User: How does this 63-residue minibinder sit on its target, 6-carboxy-5,6,7,8-tetrahydropterin synthase from Cyanophyceae?

Target: MSKWKLVTEFTFDSAHYIRDYDGPCGRMHGHTYTVRLEATSSTLHASEHCPHPVMVADFKSLRWAKKDVTKGGLDHGILNDILPDNYETTAEMIAQYIYDETKKRIPEGVQLKVAVSETPNSWVEYEE

Starting binder: GVEIIANKLKEPDYYAYRTITDVDENGIYSITFYVKDNGEDEVYTLYTDDKADFDALVAKLQQ

Folding the sequences together gives this model.
Amino acid sequence: MSKWKLVTEFTFDSAHYIRDYDGPCGRMHGHTYTVRLEATSSTLHASEHCPHPVMVADFKSLRWAKKDVTKGGLDHGILNDILPDNYETTAEMIAQYIYDETKKRIPEGVQLKVAVSETPNSWVEYEE
Amino acid sequence: GVEIIANKLKEPDYYAYRTITDVDENGIYSITFYVKDNGEDEVYTLYTDDKADFDALVAKLQQ
């Protein structure tokens, strides 16, 4: 069965510190994070609420998740205050948080991979 | 890549203003949508390695 992969990339700005770290990273500092969302599915017709049924619903699911998770959550904030206590503010845990929250907002059966970068040459990926 | 007209993505506050198809050296087909979302520019890229699925999607987008 064929698979489709939908990719979108965007940024958000936020500040953080690393708990119990005795170096400069233990102090508050900010980053522009780049996020790449990759959604893989065997069907384009799993979505229901679009006047253009083939593609726009899959865009709409990722669009809504991106706006809700980043614009209404992570962007322009302090990650240590925003993330639940079970998430450290490392790139790995940020990727997992974005995955967990985005997964709730997209159709079941869509496979998700999240990549996060806080520097141009380093990416962390999370998927299940 | 080859520009197509995606008639199916035309809403006043959410529309694709440029849509480009391509195929890479590995036979992976792509459609890139340049979208206006309430005045903001966004880009989405859809990939498949199945030509029949790709051709069917392009035909649907142009309806």

Reply: The binder's third strand pairs with a target strand, with backbone hydrogen bonds from binder V43, T45 and Y47 to target T8, V7 and K5. Binder L46, T48, D53 and L57 gather around target W4, while binder F33 and Y44 meet target F59. All structures and effects on binding here are computed, so they are plausible estimates rather than measurements.

User: What do F54I and L57R do in the first round?

Reply: The pair is predicted to be very harmful. In the binder's helix, F54 only grazes target W4, but L57 nestles against target W4, L44 and V54. The variant has no reliable pose, possibly because arginine brings a charge into that hydrophobic patch.

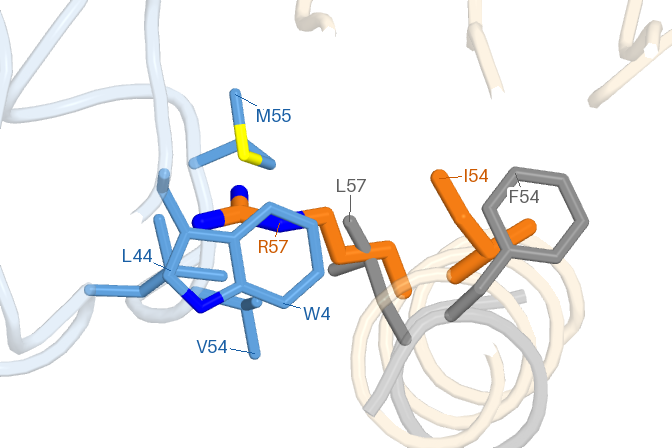
L57R and F54I, overlaid on the earlier pose, with old side chains gray, new ones orange, and target W4, L44, V54 and M55 blue. In every panel, a dashed line is a polar contact in that particular model; some don't hold up in repeat predictions, and the text doesn't count them.

User: What about L46R with D50Y?

Reply: The modelled interface deteriorates sharply, leaving no convincing placement. Binder L46, on the third strand, lies against target W4 and L6, whereas loop residue D50 has no stable partner. Burying arginine is the likelier problem, though the substitutions are not separated.

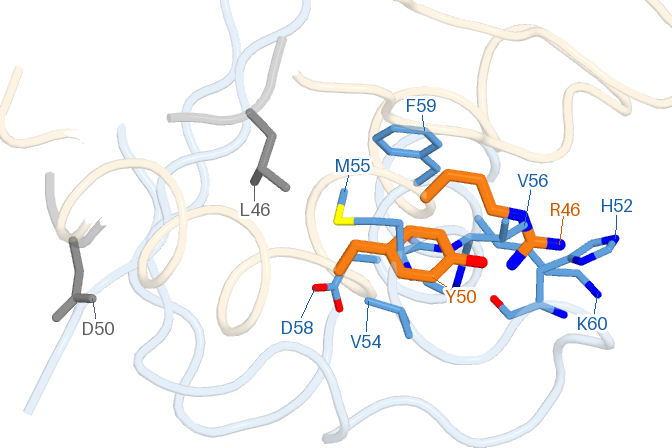
L46R and D50Y, overlaid on the earlier pose, with target residues including M55 and F59.

User: And E40M with T48V?

Reply: This variant outperforms the start in silico and becomes the best design so far. Both positions are on the third strand. Residue 40 makes no lasting contact in either form, while residue 48 keeps touching target W4. Replacing threonine's hydroxyl with a methyl may suit that ring better, although E40M could contribute.

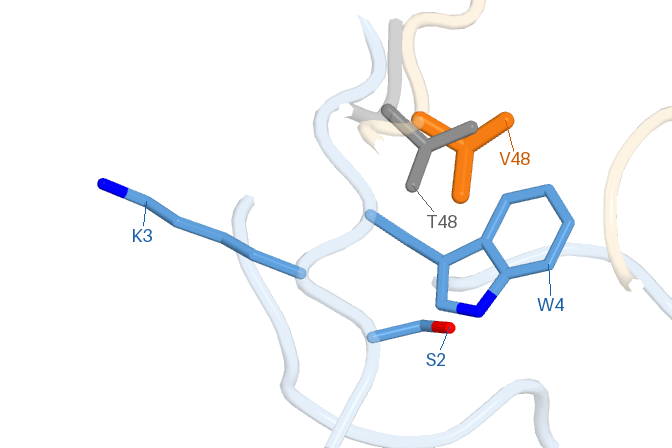
T48V beside target S2, K3 and W4.

User: How do D37N and D53H fare on that background?

Reply: They are predicted to diminish binding greatly. Binder D37, on the second strand, has no steady partner here, but helix residue D53 hydrogen-bonds to target S2 and touches target W4. Histidine may not reproduce that arrangement, though there is no dependable pose to check.

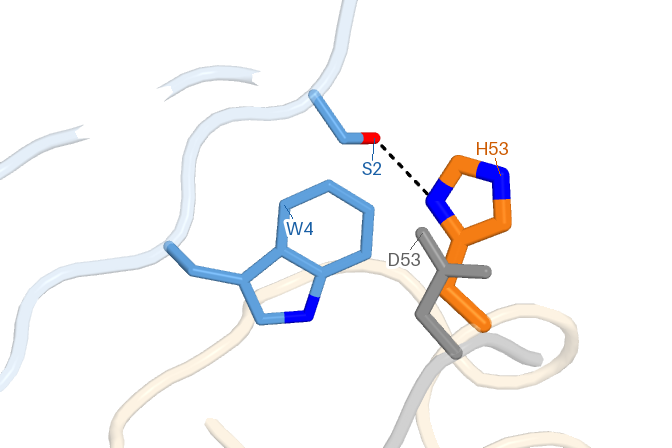
D53H with target S2 and W4.

User: What happens with K8Q and F33R?

Reply: The design underperforms badly in silico, and its placement becomes uncertain. Beforehand, loop residue K8 touches target H52, and F33 on the second strand rests on target F59. Trading an aromatic contact for a charged group plausibly costs the most.

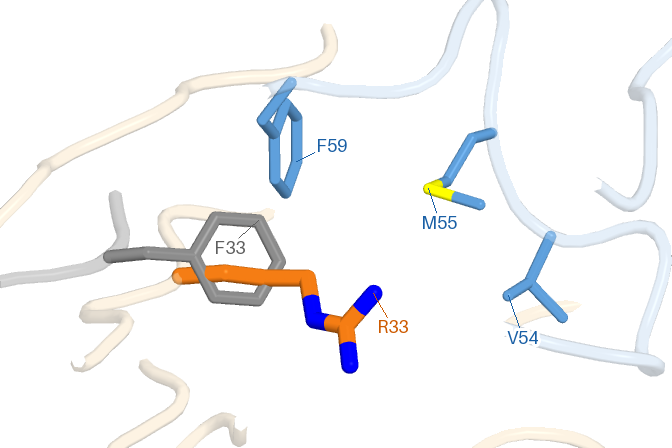
F33R near target V54, M55 and F59.

User: And A16V with D50S?

Reply: The modelled interface improves, and both are carried forward. On the first strand, V16 reaches target P51, which alanine does not, and binder F33 also gains that contact. Residue 50 only skims target S2 either way. A small hydrophobic cluster around the proline may explain the gain.

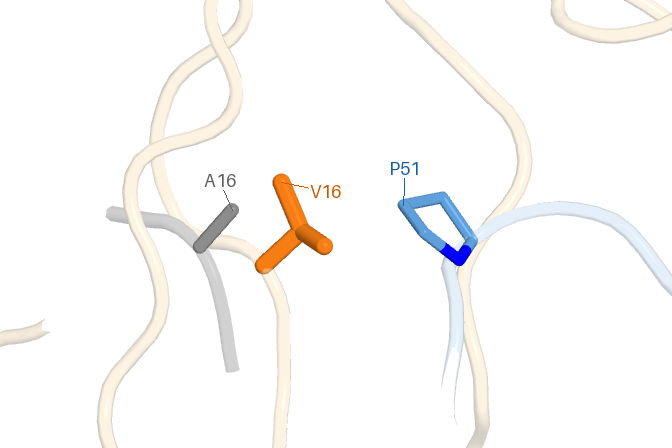
A16V with target P51.

User: What comes of E42Y and D53W?

Reply: They are predicted to be strongly harmful, and no trustworthy pose emerges. Third-strand E42 forms a salt bridge with target R63, while D53 bonds to target S2 beside W4. Bulky aromatics remove both charges and may crowd these sites.

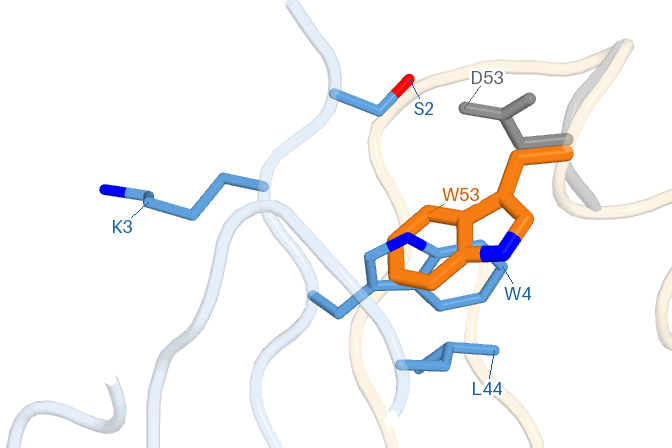
D53W, overlaid on the earlier pose, with target S2, K3, W4 and L44.

User: How about D41S and Y44G, both on the third strand?

Reply: This variant underperforms the best design so far in silico. Residue 41 loses only a glancing touch with target R63. Y44, however, lies against target T8, F59 and R63, and glycine scarcely reaches the surface, probably leaving that patch uncovered.

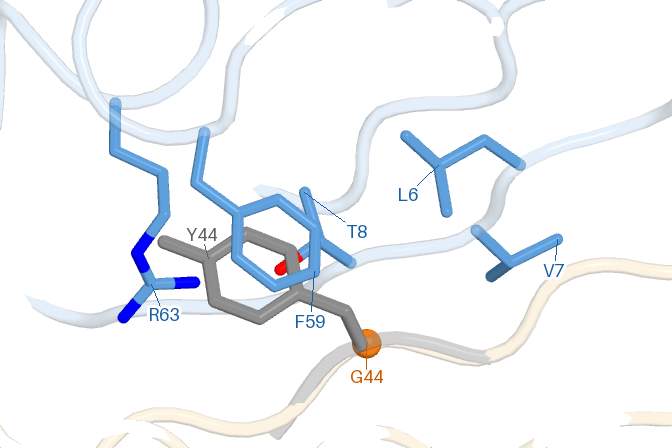
Y44G opposite target L6, V7, T8, F59 and R63.

User: What do N7D and L57Q do?

Reply: They are predicted to diminish binding. Loop residue 7 loses a faint contact with target P51. In the helix, Q57 retains leucine's contact with target W4 but not H52, and its polar amide may suit these surroundings less well.

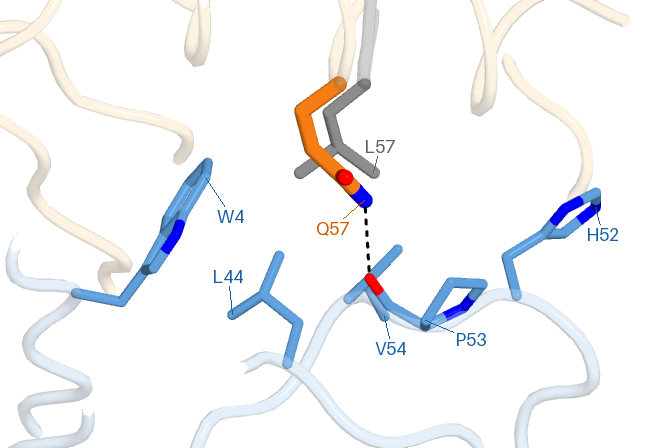
L57Q among target W4, L44, H52, P53 and V54.

User: And Y14S with V48F?

Reply: The modelled interface deteriorates severely, with no credible pose. First-strand Y14 touches target H49 and K60 and hydrogen-bonds to the H49 backbone. Serine is probably too short to do that, while phenylalanine may be too large for valine's place against target W4.

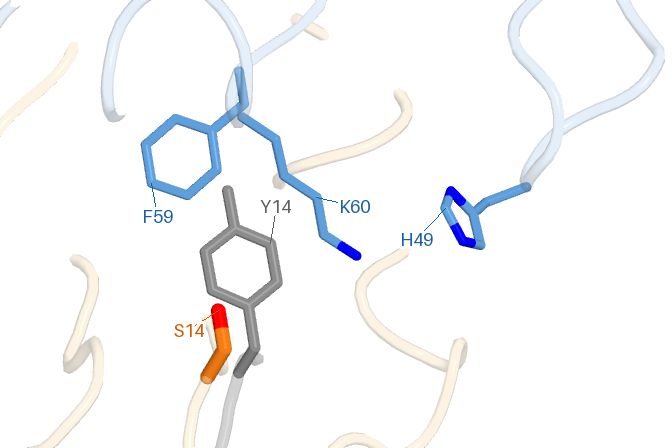
Y14S with target H49, F59 and K60.

User: What about D37F with E42M?

Reply: A large loss of binding is predicted, and the binder cannot be placed reliably. D37 lightly touches target K60, and E42 pairs with target R63. Removing both acids presumably spoils the charge match with this basic stretch of target helix.

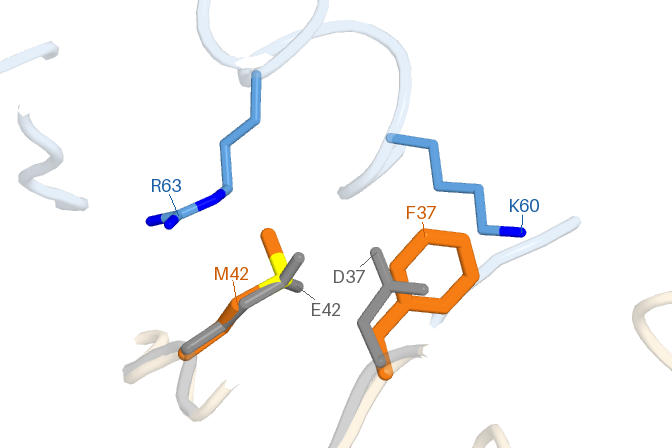
E42M and D37F, overlaid on the earlier pose, with target K60 and R63.

User: How does the binder respond to F33L and K60I?

Reply: It underperforms by a wide margin in silico, and its pose shifts. L33 loses the ring's contacts with target P51, M55 and F59. In the binder's helix, I60 keeps target H52 and adds V54. That pattern suggests position 33 needs more than hydrophobicity, perhaps a ring's reach and flat face.

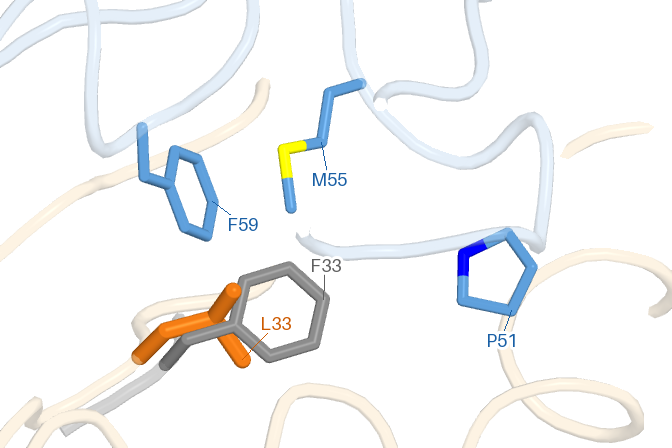
F33L with target P51, M55 and F59.

User: What follows from V16S and Y44F?

Reply: Together they are predicted to be very harmful. S16 loses target P51, as does binder F33, while F44 still meets target T8, F59 and R63. Either the disrupted proline cluster or the missing tyrosine hydroxyl could be responsible.

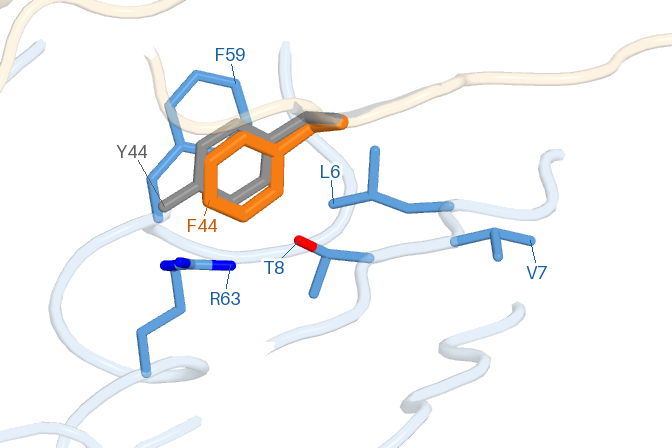
Y44F facing target L6, V7, T8, F59 and R63.

User: And Y14E with Y44V?

Reply: The modelled interface deteriorates greatly. E14 forms a salt bridge with target K60 but gives up H49. V44 touches target L6, T8 and F59 but no longer R63. The new charge pair apparently cannot make up for two lost tyrosines.

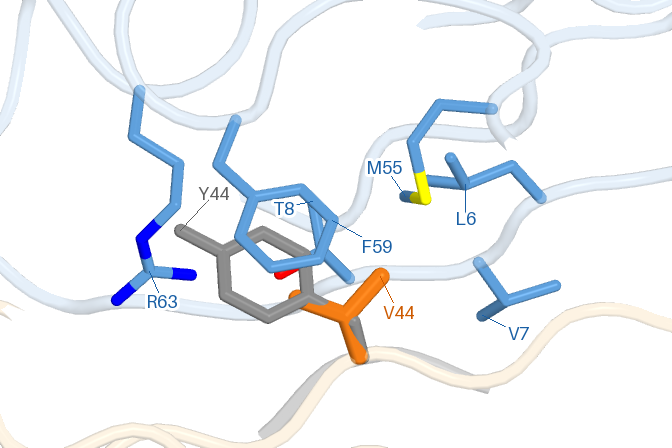
Y44V with target residues including L6, T8, F59 and R63.

User: What about V35A with Y44W?

Reply: This pair is predicted to diminish binding steeply. Shortening V35, on the second strand, removes its contact with target F59. W44 keeps target T8 and F59 but trades R63 for L6. A larger ring may fit differently, though its effect cannot be separated from the alanine's.

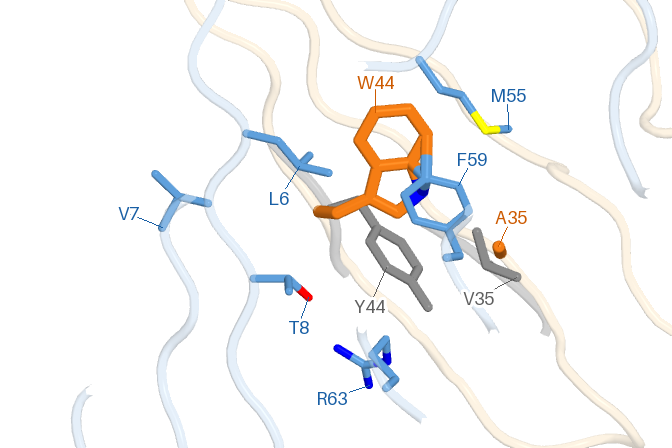
Y44W and V35A with target residues including L6, T8, F59 and R63.

User: How do Y47L and D49N fare?

Reply: The variant underperforms in silico. L47 preserves the strand's backbone bond to target K5 but loses tyrosine's contact with V7. In the following loop, N49 loses the hydrogen bond to target K3's backbone and merely brushes S2. Either loss could loosen this end of the pairing.

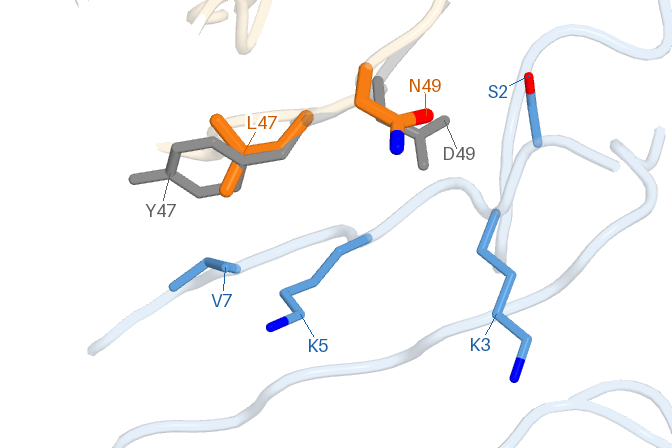
Y47L and D49N along target S2, K3, K5 and V7.

User: What do N7D, L9K and V16K do together?

Reply: They are predicted to be highly harmful, and the binder shifts. Previously, loop residue L9 rests on target H49 and C50, while V16 and, faintly, N7 meet target P51. None of the charged replacements holds a contact, suggesting that this target loop prefers nonpolar partners at these positions.

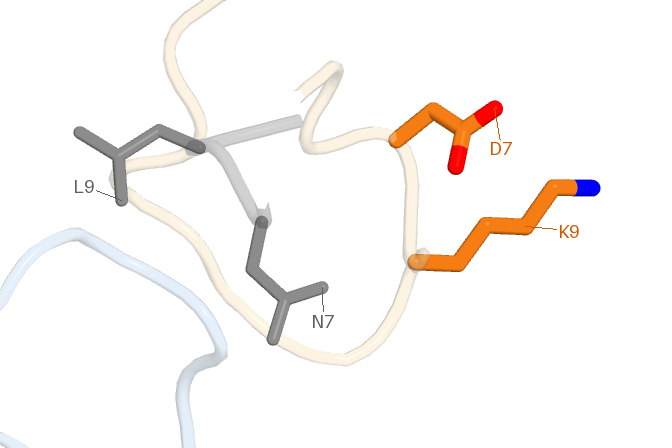
L9K and N7D, with the old binder overlaid on the new pose and no target residue near enough to draw.

User: And K8V, L46M and D49A?

Reply: These are predicted to boost binding, and all three are kept. V8 settles against target C50, where lysine only grazes P51, and nearby binder L9 and E11 gain target F59 and H49, respectively. M46 retains target W4 and M55 but loses L6, while A49 gives up the bond to target K3. A better-seated loop may outweigh these losses, along with those of the P51 cluster and binder E42's salt bridge, but no single substitution can take the credit.

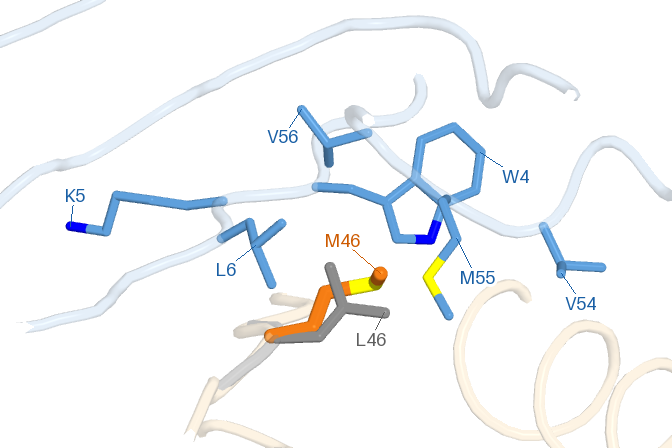
L46M among target residues including W4, L6 and M55.

User: What happens with E11G and V48I?

Reply: The modelled interface deteriorates relative to the best design so far. G11 loses the hydrogen bond and packing with target H49, and binder V8 and L9 slip from their partners. I48 still touches target W4. Glycine may loosen the loop, although isoleucine's extra bulk could also matter.

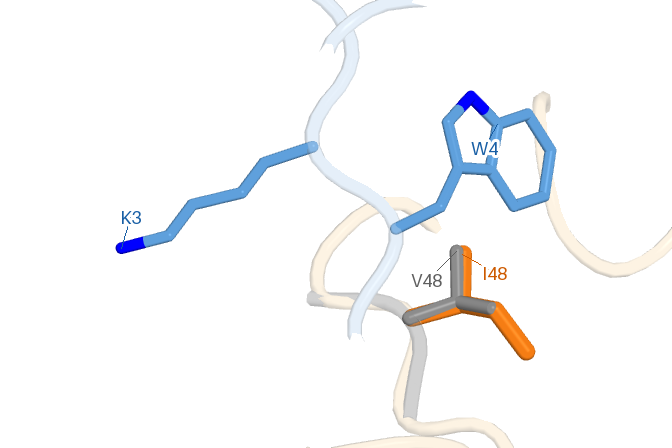
V48I beside target K3 and W4.

User: Which design comes out best overall?

Reply: The one carrying K8V, A16V, E40M, L46M, T48V, D49A and D50S. It far outperforms the start in silico, and its interface is predicted with confidence.

Final binder: GVEIIANVLKEPDYYVYRTITDVDENGIYSITFYVKDNGMDEVYTMYVASKADFDALVAKLQQ

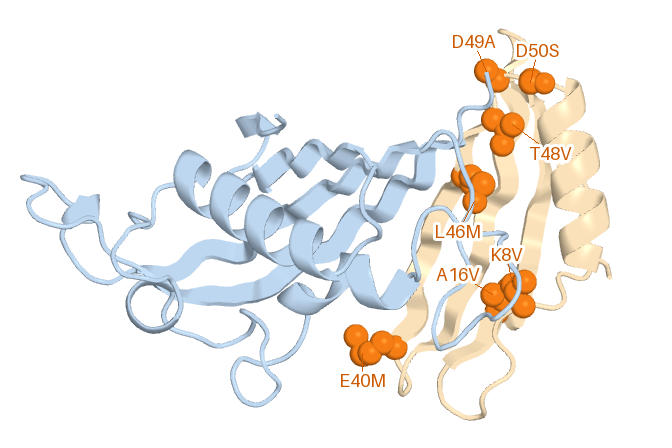
The final complex, with the target pale blue, the binder pale orange, and side chains that differ from the start as orange spheres.

User: What does this target want from a binder?

Reply: The predictions favor a strand paired through binder positions 43, 45 and 47, with close-fitting side chains around it. Target W4 suits moderately sized nonpolar partners, binder M46 and V48, with D53 bonding to target S2 and L57 covering target L44 and V54. Target F59 suits binder F33, V35, Y14 and Y44, and in the final model both tyrosines also make hydrogen bonds. Binder Y47 covers target K5 and V7.

At the edges, the predictions favor binder V8, L9 and a hydrogen-bonding E11 against the target's H49 and C50 loop, and acids at binder 37 and 42 facing target K60 and R63. They disfavor charges at binder 9, 16, 33, 46 and 57, smaller side chains at 14, 33, 44 and 47, and rings at 48 or 53. Because the substitutions come in groups, each preference remains an inference.